The starting design was an antibody Fv modelled across the helices and an adjoining strand of a GGDEF domain-containing protein from Priestia megaterium.

Target sequence: MEKLQLELLRAKTNNTSFLLCFIDINSLKLVNDQYGHKEGDWLINTIVESISGYISKDDTLFRYGGDEFLLIAPEQTEEYVQELWQNINEQLEDKKKEFNKPYALSASYGFIICAPSDDTNLDTLIQKADAAMYNQKHTRVSSAFK

Starting design: VH: EVQLEQSGAELMKPGASVKISCKATGYKFTYYDMEWIKQRPGHSLEWIGEITTYNGETYYNEKVKGKVTFTADASSNTAYMQLSSLTSEDSAVYYCARSVNGFDYWGQGTTLTVSS VL: DIELTQSPATLSVTPGDSVSLSCRASQSVEVSLHWYQQKSHESPRLLIKYVDMLESGIPSRFSGSGSGTDFTLSINSVETEDFGVYFCQQAYDYPLTFGGGTKLDIK

Predicted starting complex, target first:
């Protein structure tokens, strides 16, 4: 959390925008329960390695919770994150085939682009990025199937 | 420049089917979901559903289930909505809109008139 | 379905006035509330996302506030190009829904 506060301060001081992406690794609990925690750790590491391989050197990826991550990307655009996740998803599909995994390798993500004039309250920014992730596919699909 | 260009107005008879197209330019088609929205005269905007352009997965408003089918063709950057068994209640303006955080770009609308 | 109730239905103002438009949700939508403008014979246009985040290219006289169930769109010093209909939209749960709209008319 201190890293996110520092990046917010730097963006405000420099009058620049930044992208905040909230990331949740799909099905980690299910993988842990069905295949054990070593397999769950492999899933986490594989997804983190894929993300790390595509992000810019100025970006910061850090773990927010058990299966949750935050990505801070200074001065990046909407198209950056969309291209990033297309590349990650393609690589993860290839890795599922290469390692013959019986489960999907995927993460859910949502992002906002924070302007210098936007609210600098940390919890509010995270809430909006989380809401953006929630709005996309996983909760809507889950609601439809429950 | 992002643009969503919809097919032209349609005059149809009850019982027929119609397919409305939405051609995307100025951005990578598979990066954004496509939403479909209905607006009848004197009524608010009504969300019909969405298609995930990357993989073709669809979600329909329960009120239109069985009436509407979405498809997307990444090779032509075009999304389609087909309405079947048309009735006068289907007369409306139909919009496509791309989506990531809200519906940030909308097509110009396609007017559908169903009359006997 | 999450119902969005907008008030007033019509608001008549003179350019230069400041206005506030209300949107109330039938249940909490947290921060998943967006605002759109639709001018006569035009498609809707996204103004504000996630309650208060102004879309690129939207004038700073527009602002949003609220959370949960009660939301407000404010226009500071209305200009002639601002007349039209304003819709709120929730993106919290399926089906996605819009409010009934508030028409901003010239007095």
């Amino acid at each position: 959390m201190e890293k996110l506060q520092l990046e917010l301060l730097r963006a405000k001081t420099n009058n620049t925008s930044f992208l905040l992406c909230f990331i949740d690794i799909n099905s980690l609990k299910l993988v842990n329960d069905q295949y054990g925690h070593k397999e769950g750790d492999w899933l986490i590491n594989t997804i983190v390695e894929s993300i790390s391989g595509y992000i810019s050197k100025d970006d910061t990826l850090f773990r927010y919770g058990g299966d949750e991550f935050l990505l801070i990307a200074p001065e990046q655009t909407e198209e950056y994150v969309q291209e990033l996740w297309q590349n990650i998803n393609e690589q993860l599909e290839d890795k599922k085939k290469e390692f013959n995994k019986p489960y999907a390798l995927s993460a859910s993500y949502g992002f906002i682009i924070c302007a210098p004039s936007d609210d600098t309250n940390l919890d509010t920014l995270i809430q909006k990025a989380d809401a953006a992730m929630y709005n996309q596919k996983h909760t809507r699909v889950s609601s439809a199937f429950k | 420049e992002v643009q969503l260009e919809q097919s032209g107005a349609e005059l149809m008879k009850p019982g027929a089917s119609v397919k409305i197209s939405c051609k995307a330019t100025g951005y990578k088609f598979t990066y954004y979901d496509m939403e479909w929205i209905k607006q009848r005269p004197g009524h608010s905007l009504e969300w019909i559903g969405e298609i995930t352009t990357y993989n073709g997965e669809t979600y329909y408003n329960e009120k239109v289930k069985g009436k509407v089918t979405f498809t997307a063709d990444a090779s032509s950057n075009t999304a389609y909505m087909q309405l079947s068994s048309l009735t006068s209640e289907d007369s409306a303006v139909y919009y496509c809109a791309r989506s990531v955080n809200g519906f940030d770009y909308w097509g110009q609308g396609t007017t559908l008139t169903v009359s006997s | 379905d999450i119902e969005l109730t907008q008030s007033p239905a019509t608001l008549s103002v003179t350019p230069g006035d400041s206005v506030s438009l209300s949107c109330r949700a039938s249940q909490s939508v947290e921060v998943s509330l967006h605002w759109y403008q639709q001018k006569s014979h035009e498609s809707p246009r996204l103004l504000i996302k996630y309650v208060d985040m102004l879309e690129s290219g939207i004038p700073s006289r527009f602002s949003g506030s609220g959370s949960g169930t009660d939301f407000t769109l404010s226009i500071n010093s209305v200009e002639t190009e601002d007349f039209g209909v304003y819709f709120c939209q929730q993106a919290y749960d399926y089906p996605l829904t819009f409010g009934g709209g508030t028409k901003l008319d010239i007095k």

All structures were computed, and every statement about binding is a prediction drawn from a modelled interface rather than a measurement. Heavy- and light-chain residues carry the prefixes H: and L:, target residues carry none, and numbering runs sequentially along each chain.

On the heavy-chain side, H:Y31 lay against Q82 and E83, while E78 formed a hydrogen bond with H:Y32 and a salt bridge with H:R98. H:V100 and H:N101 met the strand at F111. On the light-chain side, L:Y50 rested on I112, K128, A131 and A132, L:D52 paired with K128, and L:S32, L:Y50 and the backbone of L:A91 hydrogen-bonded to N135.

## Mutant 1

H:T52A/L:S32T scored below the starting design, which remained the current lead. L:S32 had hydrogen-bonded to N135, whereas the branched threonine only grazed A131. L:Y50 also lost its contact with A131, although L:Y94 gained a hydrogen bond to T139. Neither residue at H:52 engaged the target, making the light-chain mutation the likelier, though unproven, cause.

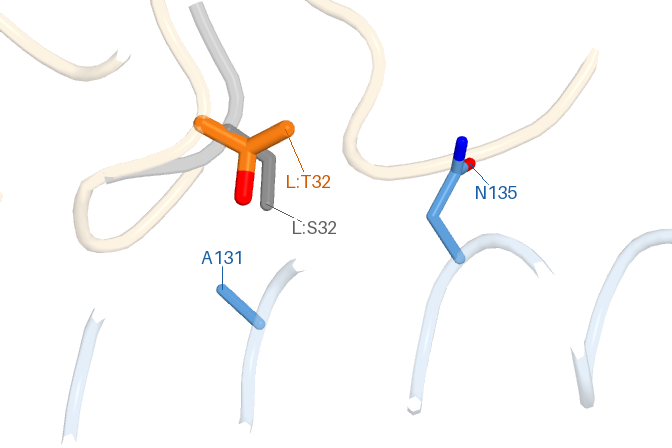
L:S32T beside A131 and N135, with the old side chain in gray, the new in orange and target residues in blue. In every panel, a dashed line is a polar contact in that particular model; only those that persist from model to model count as bonds in the text.

## Mutant 2

H:E57F/L:Y94W left predicted binding about the same and was not retained. Neither position held a steady contact before or after, so the larger aromatic side chains apparently found no surface to bury.

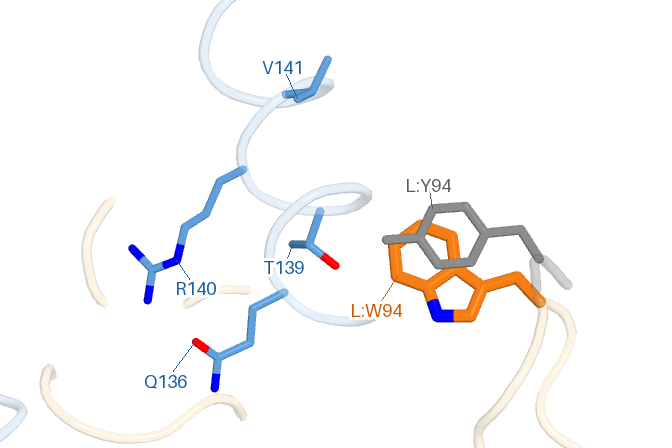
L:Y94W with target residues Q136, T139, R140 and V141.

## Mutant 3

H:Y31L/H:Y59F was predicted to bind better and became the current lead. In CDR-H1, leucine preserved the backbone hydrogen bond to Q82 and the packing against Q82 and E83, and also reached Q86. Nearby, H:K28 gained a salt bridge to E83. Since H:59 stayed out of steady contact, a better fit of leucine along the helix is plausible, but the mutations were not tested separately.

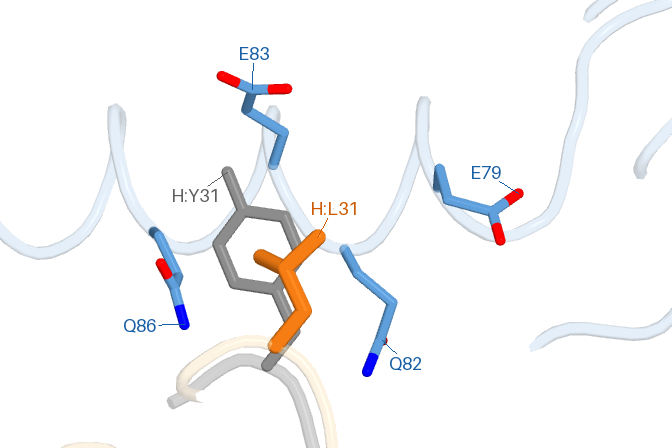
H:Y31L with target residues E79, Q82, E83 and Q86.

## Mutant 4

H:T52I was predicted to improve binding and was carried forward. Threonine at this CDR-H2 position had made no lasting contact, whereas isoleucine lay against R140. Arginine has a hydrocarbon stem beneath its charged tip, which may have suited the larger, nonpolar side chain.

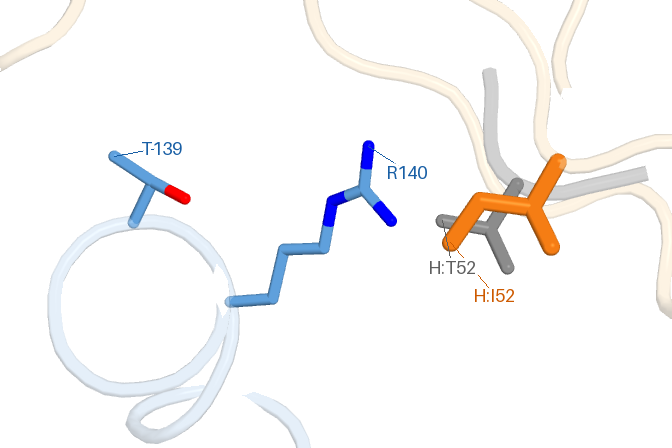
H:T52I with target residues T139 and R140.

## Mutant 5

H:E57Q scored about level with the current lead, which was kept. H:E57 had by now acquired a hydrogen bond to S143, a residue that the neutral glutamine only brushed. New packing between H:Y54 and E90 may have offset the loss.

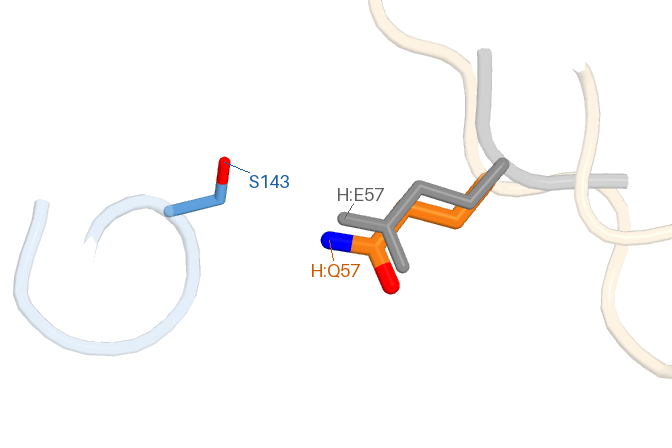
H:E57Q with target residue S143.

## Mutant 6

L:V31K/L:Y92V was expected to be a far weaker binder than the current lead. L:V31 had rested on Q127 and K128, and L:Y92 on Y134. The mutant adopted a different pose, with the lysine against Y35 and its backbone bonded to that of Q34, while the new valine skimmed Y35, G36 and K38. A positive charge beside K128, loss of the ring against Y134, or both may have disfavored the original site.

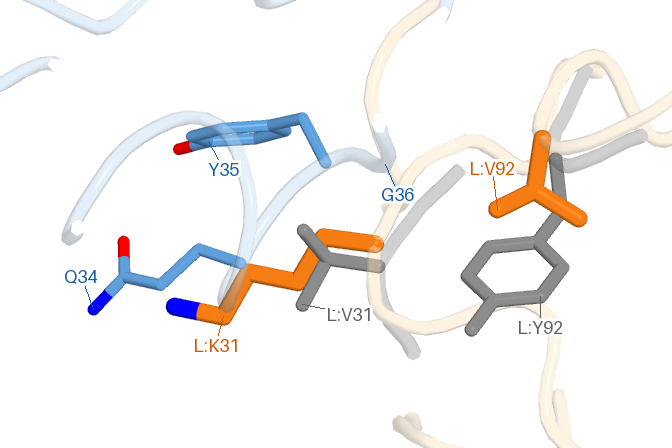
L:V31K/L:Y92V with Q34, Y35 and G36, the old binder superimposed on the new pose.

## Mutant 7

H:Y54T/H:F59K scored far below the current lead. There, H:Y54 packed against Q86 and hydrogen-bonded to E90, while H:F59 lay on R140. The short threonine scarcely reached Q86, and lysine made no steady contact, perhaps repelled by the arginine. CDR-H2 thus lost contacts in two places, whose costs could not be separated.

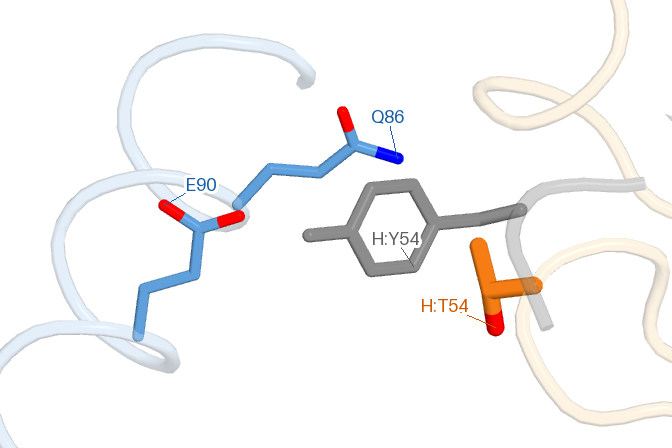
H:Y54T with target residues Q86 and E90.

## Mutant 8

With H:L31I/L:Y94I, predicted binding was essentially unchanged, and the current lead stood. H:I31 kept the contacts with E79 and Q82, including the backbone hydrogen bond, but gave up E83 and Q86. At L:94, packing moved from T139 to H138. The interface appeared to tolerate these exchanges, at least in combination.

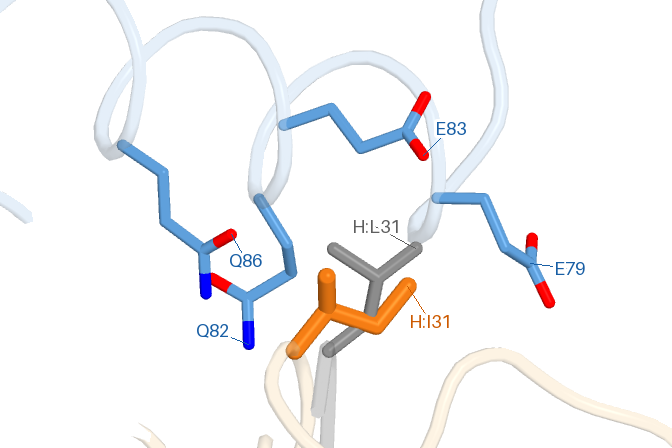
H:L31I with target residues E79, Q82, E83 and Q86.

## Mutant 9

H:L31S/H:F59W was predicted to impair binding. Serine retained only Q82 among the leucine's partners, and tryptophan traded packing on R140 for glancing contact with H138 and S143. The pose shifted: H:T30 and H:Y54 lost contacts with Q86, and the packing of H:Y32 moved from E78 to Q82. Too little bulk at H:31 or too much at H:59 could have caused this displacement.

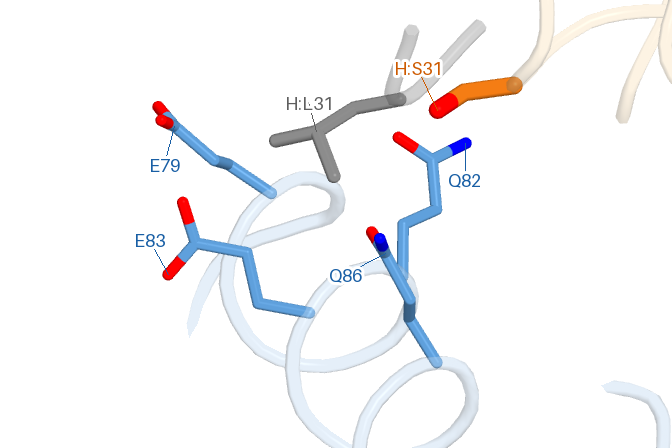
H:L31S with target residues E79, Q82, E83 and Q86.

## Mutant 10

L:Y50R/L:Y94F was predicted to bind far worse than the current lead. L:Y50 had covered I112, K128 and A132, and L:Y94 had met T139. The mutant could not be placed reliably, so its contacts are unknown. One possibility is that arginine suited the partly nonpolar patch poorly, particularly beside the like charge of K128.

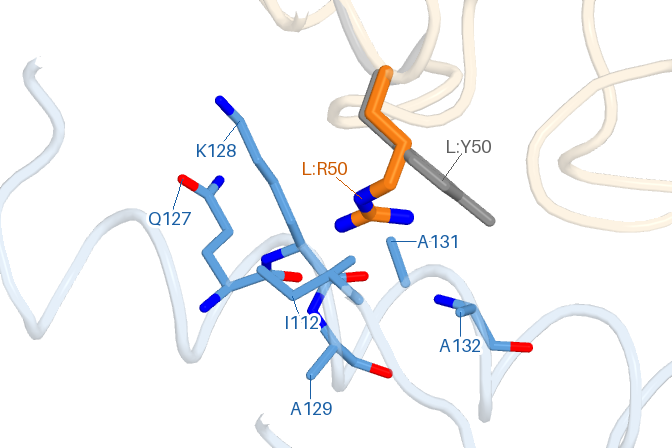
L:Y50R superimposed on the earlier design's pose, with I112, K128, A131 and A132.

## Mutant 11

L:Y92H/L:Y94N scored above the current lead and replaced it. Both CDR-L3 positions kept their partners, with histidine against Y134 and asparagine against T139, and L:S32 regained the hydrogen bond to N135 seen in the starting design. The smaller side chains may have let the light chain settle more favorably on this helix, though neither can be credited alone.

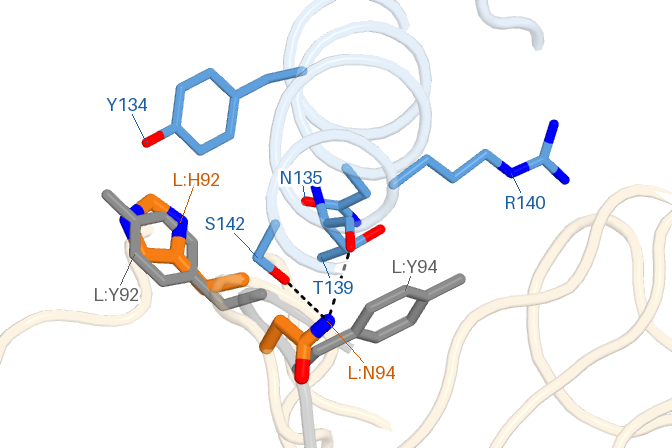
L:Y92H/L:Y94N with target residues Y134, N135 and T139.

## Mutant 12

L:H92T made little difference to predicted binding and was not adopted. Packing against Y134 gave way to marginal contacts with Y134, N135, H138 and T139. A ring at L:92 therefore seemed dispensable, which casts more suspicion on the lysine in mutant 6.

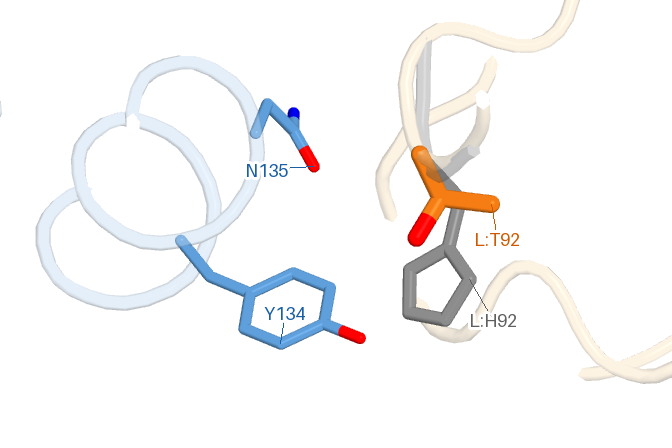
L:H92T with target residues Y134 and N135.

## Mutant 13

H:F59S/L:Y50H was expected to be a weaker binder than the current lead. Serine lost the phenylalanine's contacts with R140 and S143, while histidine at L:50 kept K128 but no longer covered I112 or A132. Both replacements were smaller and more polar, so reduced packing at either site could explain the result.

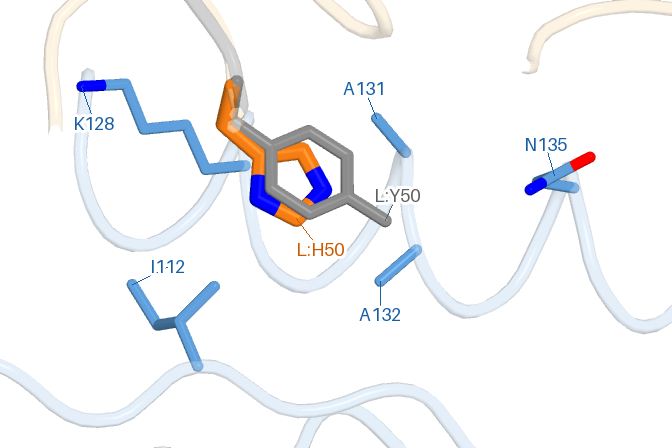
L:Y50H with target residues I112, K128, A131, A132 and N135.

## Mutant 14

H:F59Y/L:A91T scored on a par with the current lead and did not replace it. Tyrosine preserved the ring's contacts with R140 and S143 and added T139. L:T91 hydrogen-bonded to N135, as the alanine backbone had done, so both positions largely kept their roles.

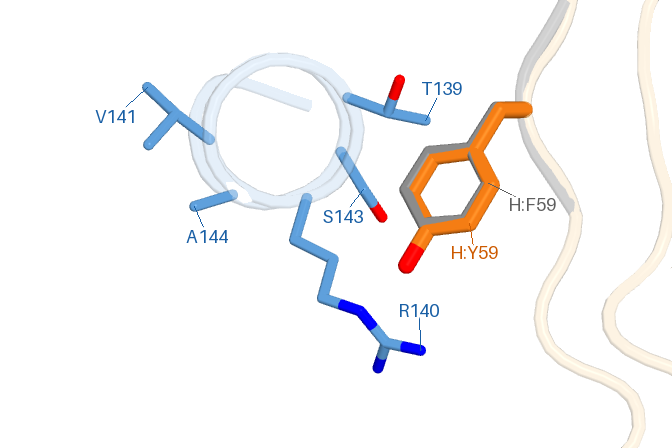
H:F59Y with target residues T139, R140 and S143.

## Mutant 15

H:Y32F/L:Y50K was predicted to impair binding severely. No dependable pose emerged, leaving only the old contacts as a guide. Phenylalanine lacks the hydroxyl with which H:Y32 could hydrogen-bond to E78, and lysine replaced the ring over I112, K128 and A132 with a positive charge. The parallel with mutant 10 points toward L:50, without excluding a cost at H:32.

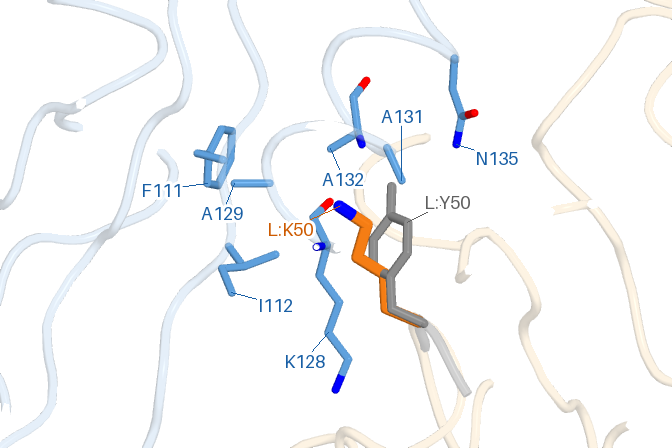
L:Y50K superimposed on the earlier design's pose, with I112, K128, A132 and N135.

## Mutant 16

L:D93Y/L:N94H was predicted to bind about as well as the current lead, which was retained. L:D93 had only grazed Y134, and tyrosine found no steady partner, while histidine took over the contact with T139. A new hydrogen bond from H:Y32 to E79 and packing of H:F59 on T139 brought no evident net benefit.

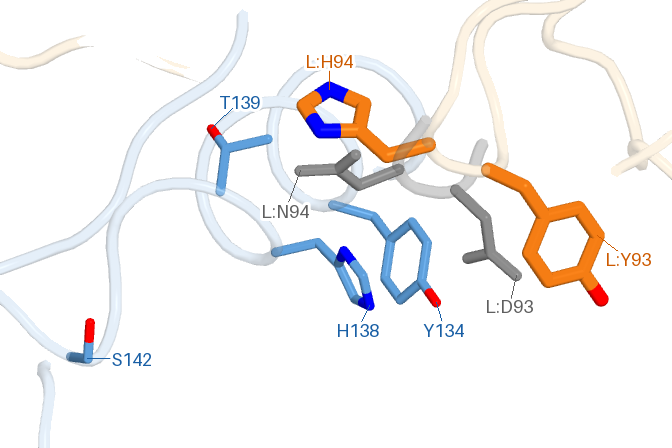
L:D93Y/L:N94H with target residues Y134, H138, T139 and S142.

## Mutant 17

H:I52T/H:F59Y scored about the same as the current lead and was not carried forward. Restoring both starting residues removed the packing of H:52 on R140 and of H:59 on R140 and S143. The contacts do not explain why this cost so little, given the gain in mutant 4.

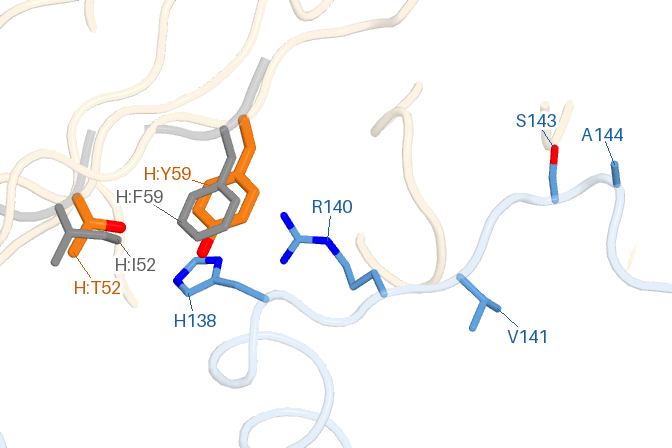
H:I52T/H:F59Y with target residues H138, R140 and S143.

## The resulting design

The best design was mutant 11, which carried H:Y31L/H:T52I/H:Y59F/L:Y92H/L:Y94N and was predicted to bind far better than the starting design, with a confidently modelled interface.

Final sequence: VH: EVQLEQSGAELMKPGASVKISCKATGYKFTLYDMEWIKQRPGHSLEWIGEIITYNGETFYNEKVKGKVTFTADASSNTAYMQLSSLTSEDSAVYYCARSVNGFDYWGQGTTLTVSS VL: DIELTQSPATLSVTPGDSVSLSCRASQSVEVSLHWYQQKSHESPRLLIKYVDMLESGIPSRFSGSGSGTDFTLSINSVETEDFGVYFCQQAHDNPLTFGGGTKLDIK

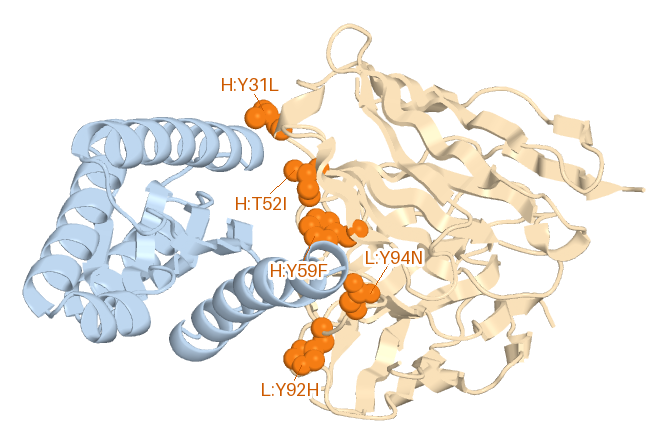
The final complex, with the target in pale blue, the binder in pale orange and side chains that differ from the start as orange spheres.

On the heavy chain, the predictions favored a medium-sized aliphatic residue at H:31, lying along E79, Q82 and E83, flanked by tyrosines at H:32 and H:54 that hydrogen-bonded to E78 and E90. H:V100 and H:N101 held the strand at F111 but were never varied. R140 formed salt bridges with H:D33 and H:E50 and packed against H:I52 and H:F59. Isoleucine at H:52 was the only mutation to improve predicted binding in isolation, although its value seemed to depend on context. Phenylalanine and tyrosine were both acceptable at H:59.

On the light chain, the predictions favored tyrosine at L:50 over I112, K128 and A132, nonpolar or acidic neighbors for K128 (L:V31, L:M53 and L:D52), and serine at L:32 to hydrogen-bond with N135. CDR-L3 was more permissive, with histidine or threonine serving at L:92 and asparagine or histidine at L:94.

The predictions argued most strongly against positive charge near K128 or R140, since every mutant that scored far below the current lead placed lysine or arginine at L:31, L:50 or H:59. They also disfavored small polar residues at H:31, H:54 and H:59, tryptophan at H:59 and histidine at L:50. All of these cautions rest on paired mutations, so the cost of each alone remains an inference.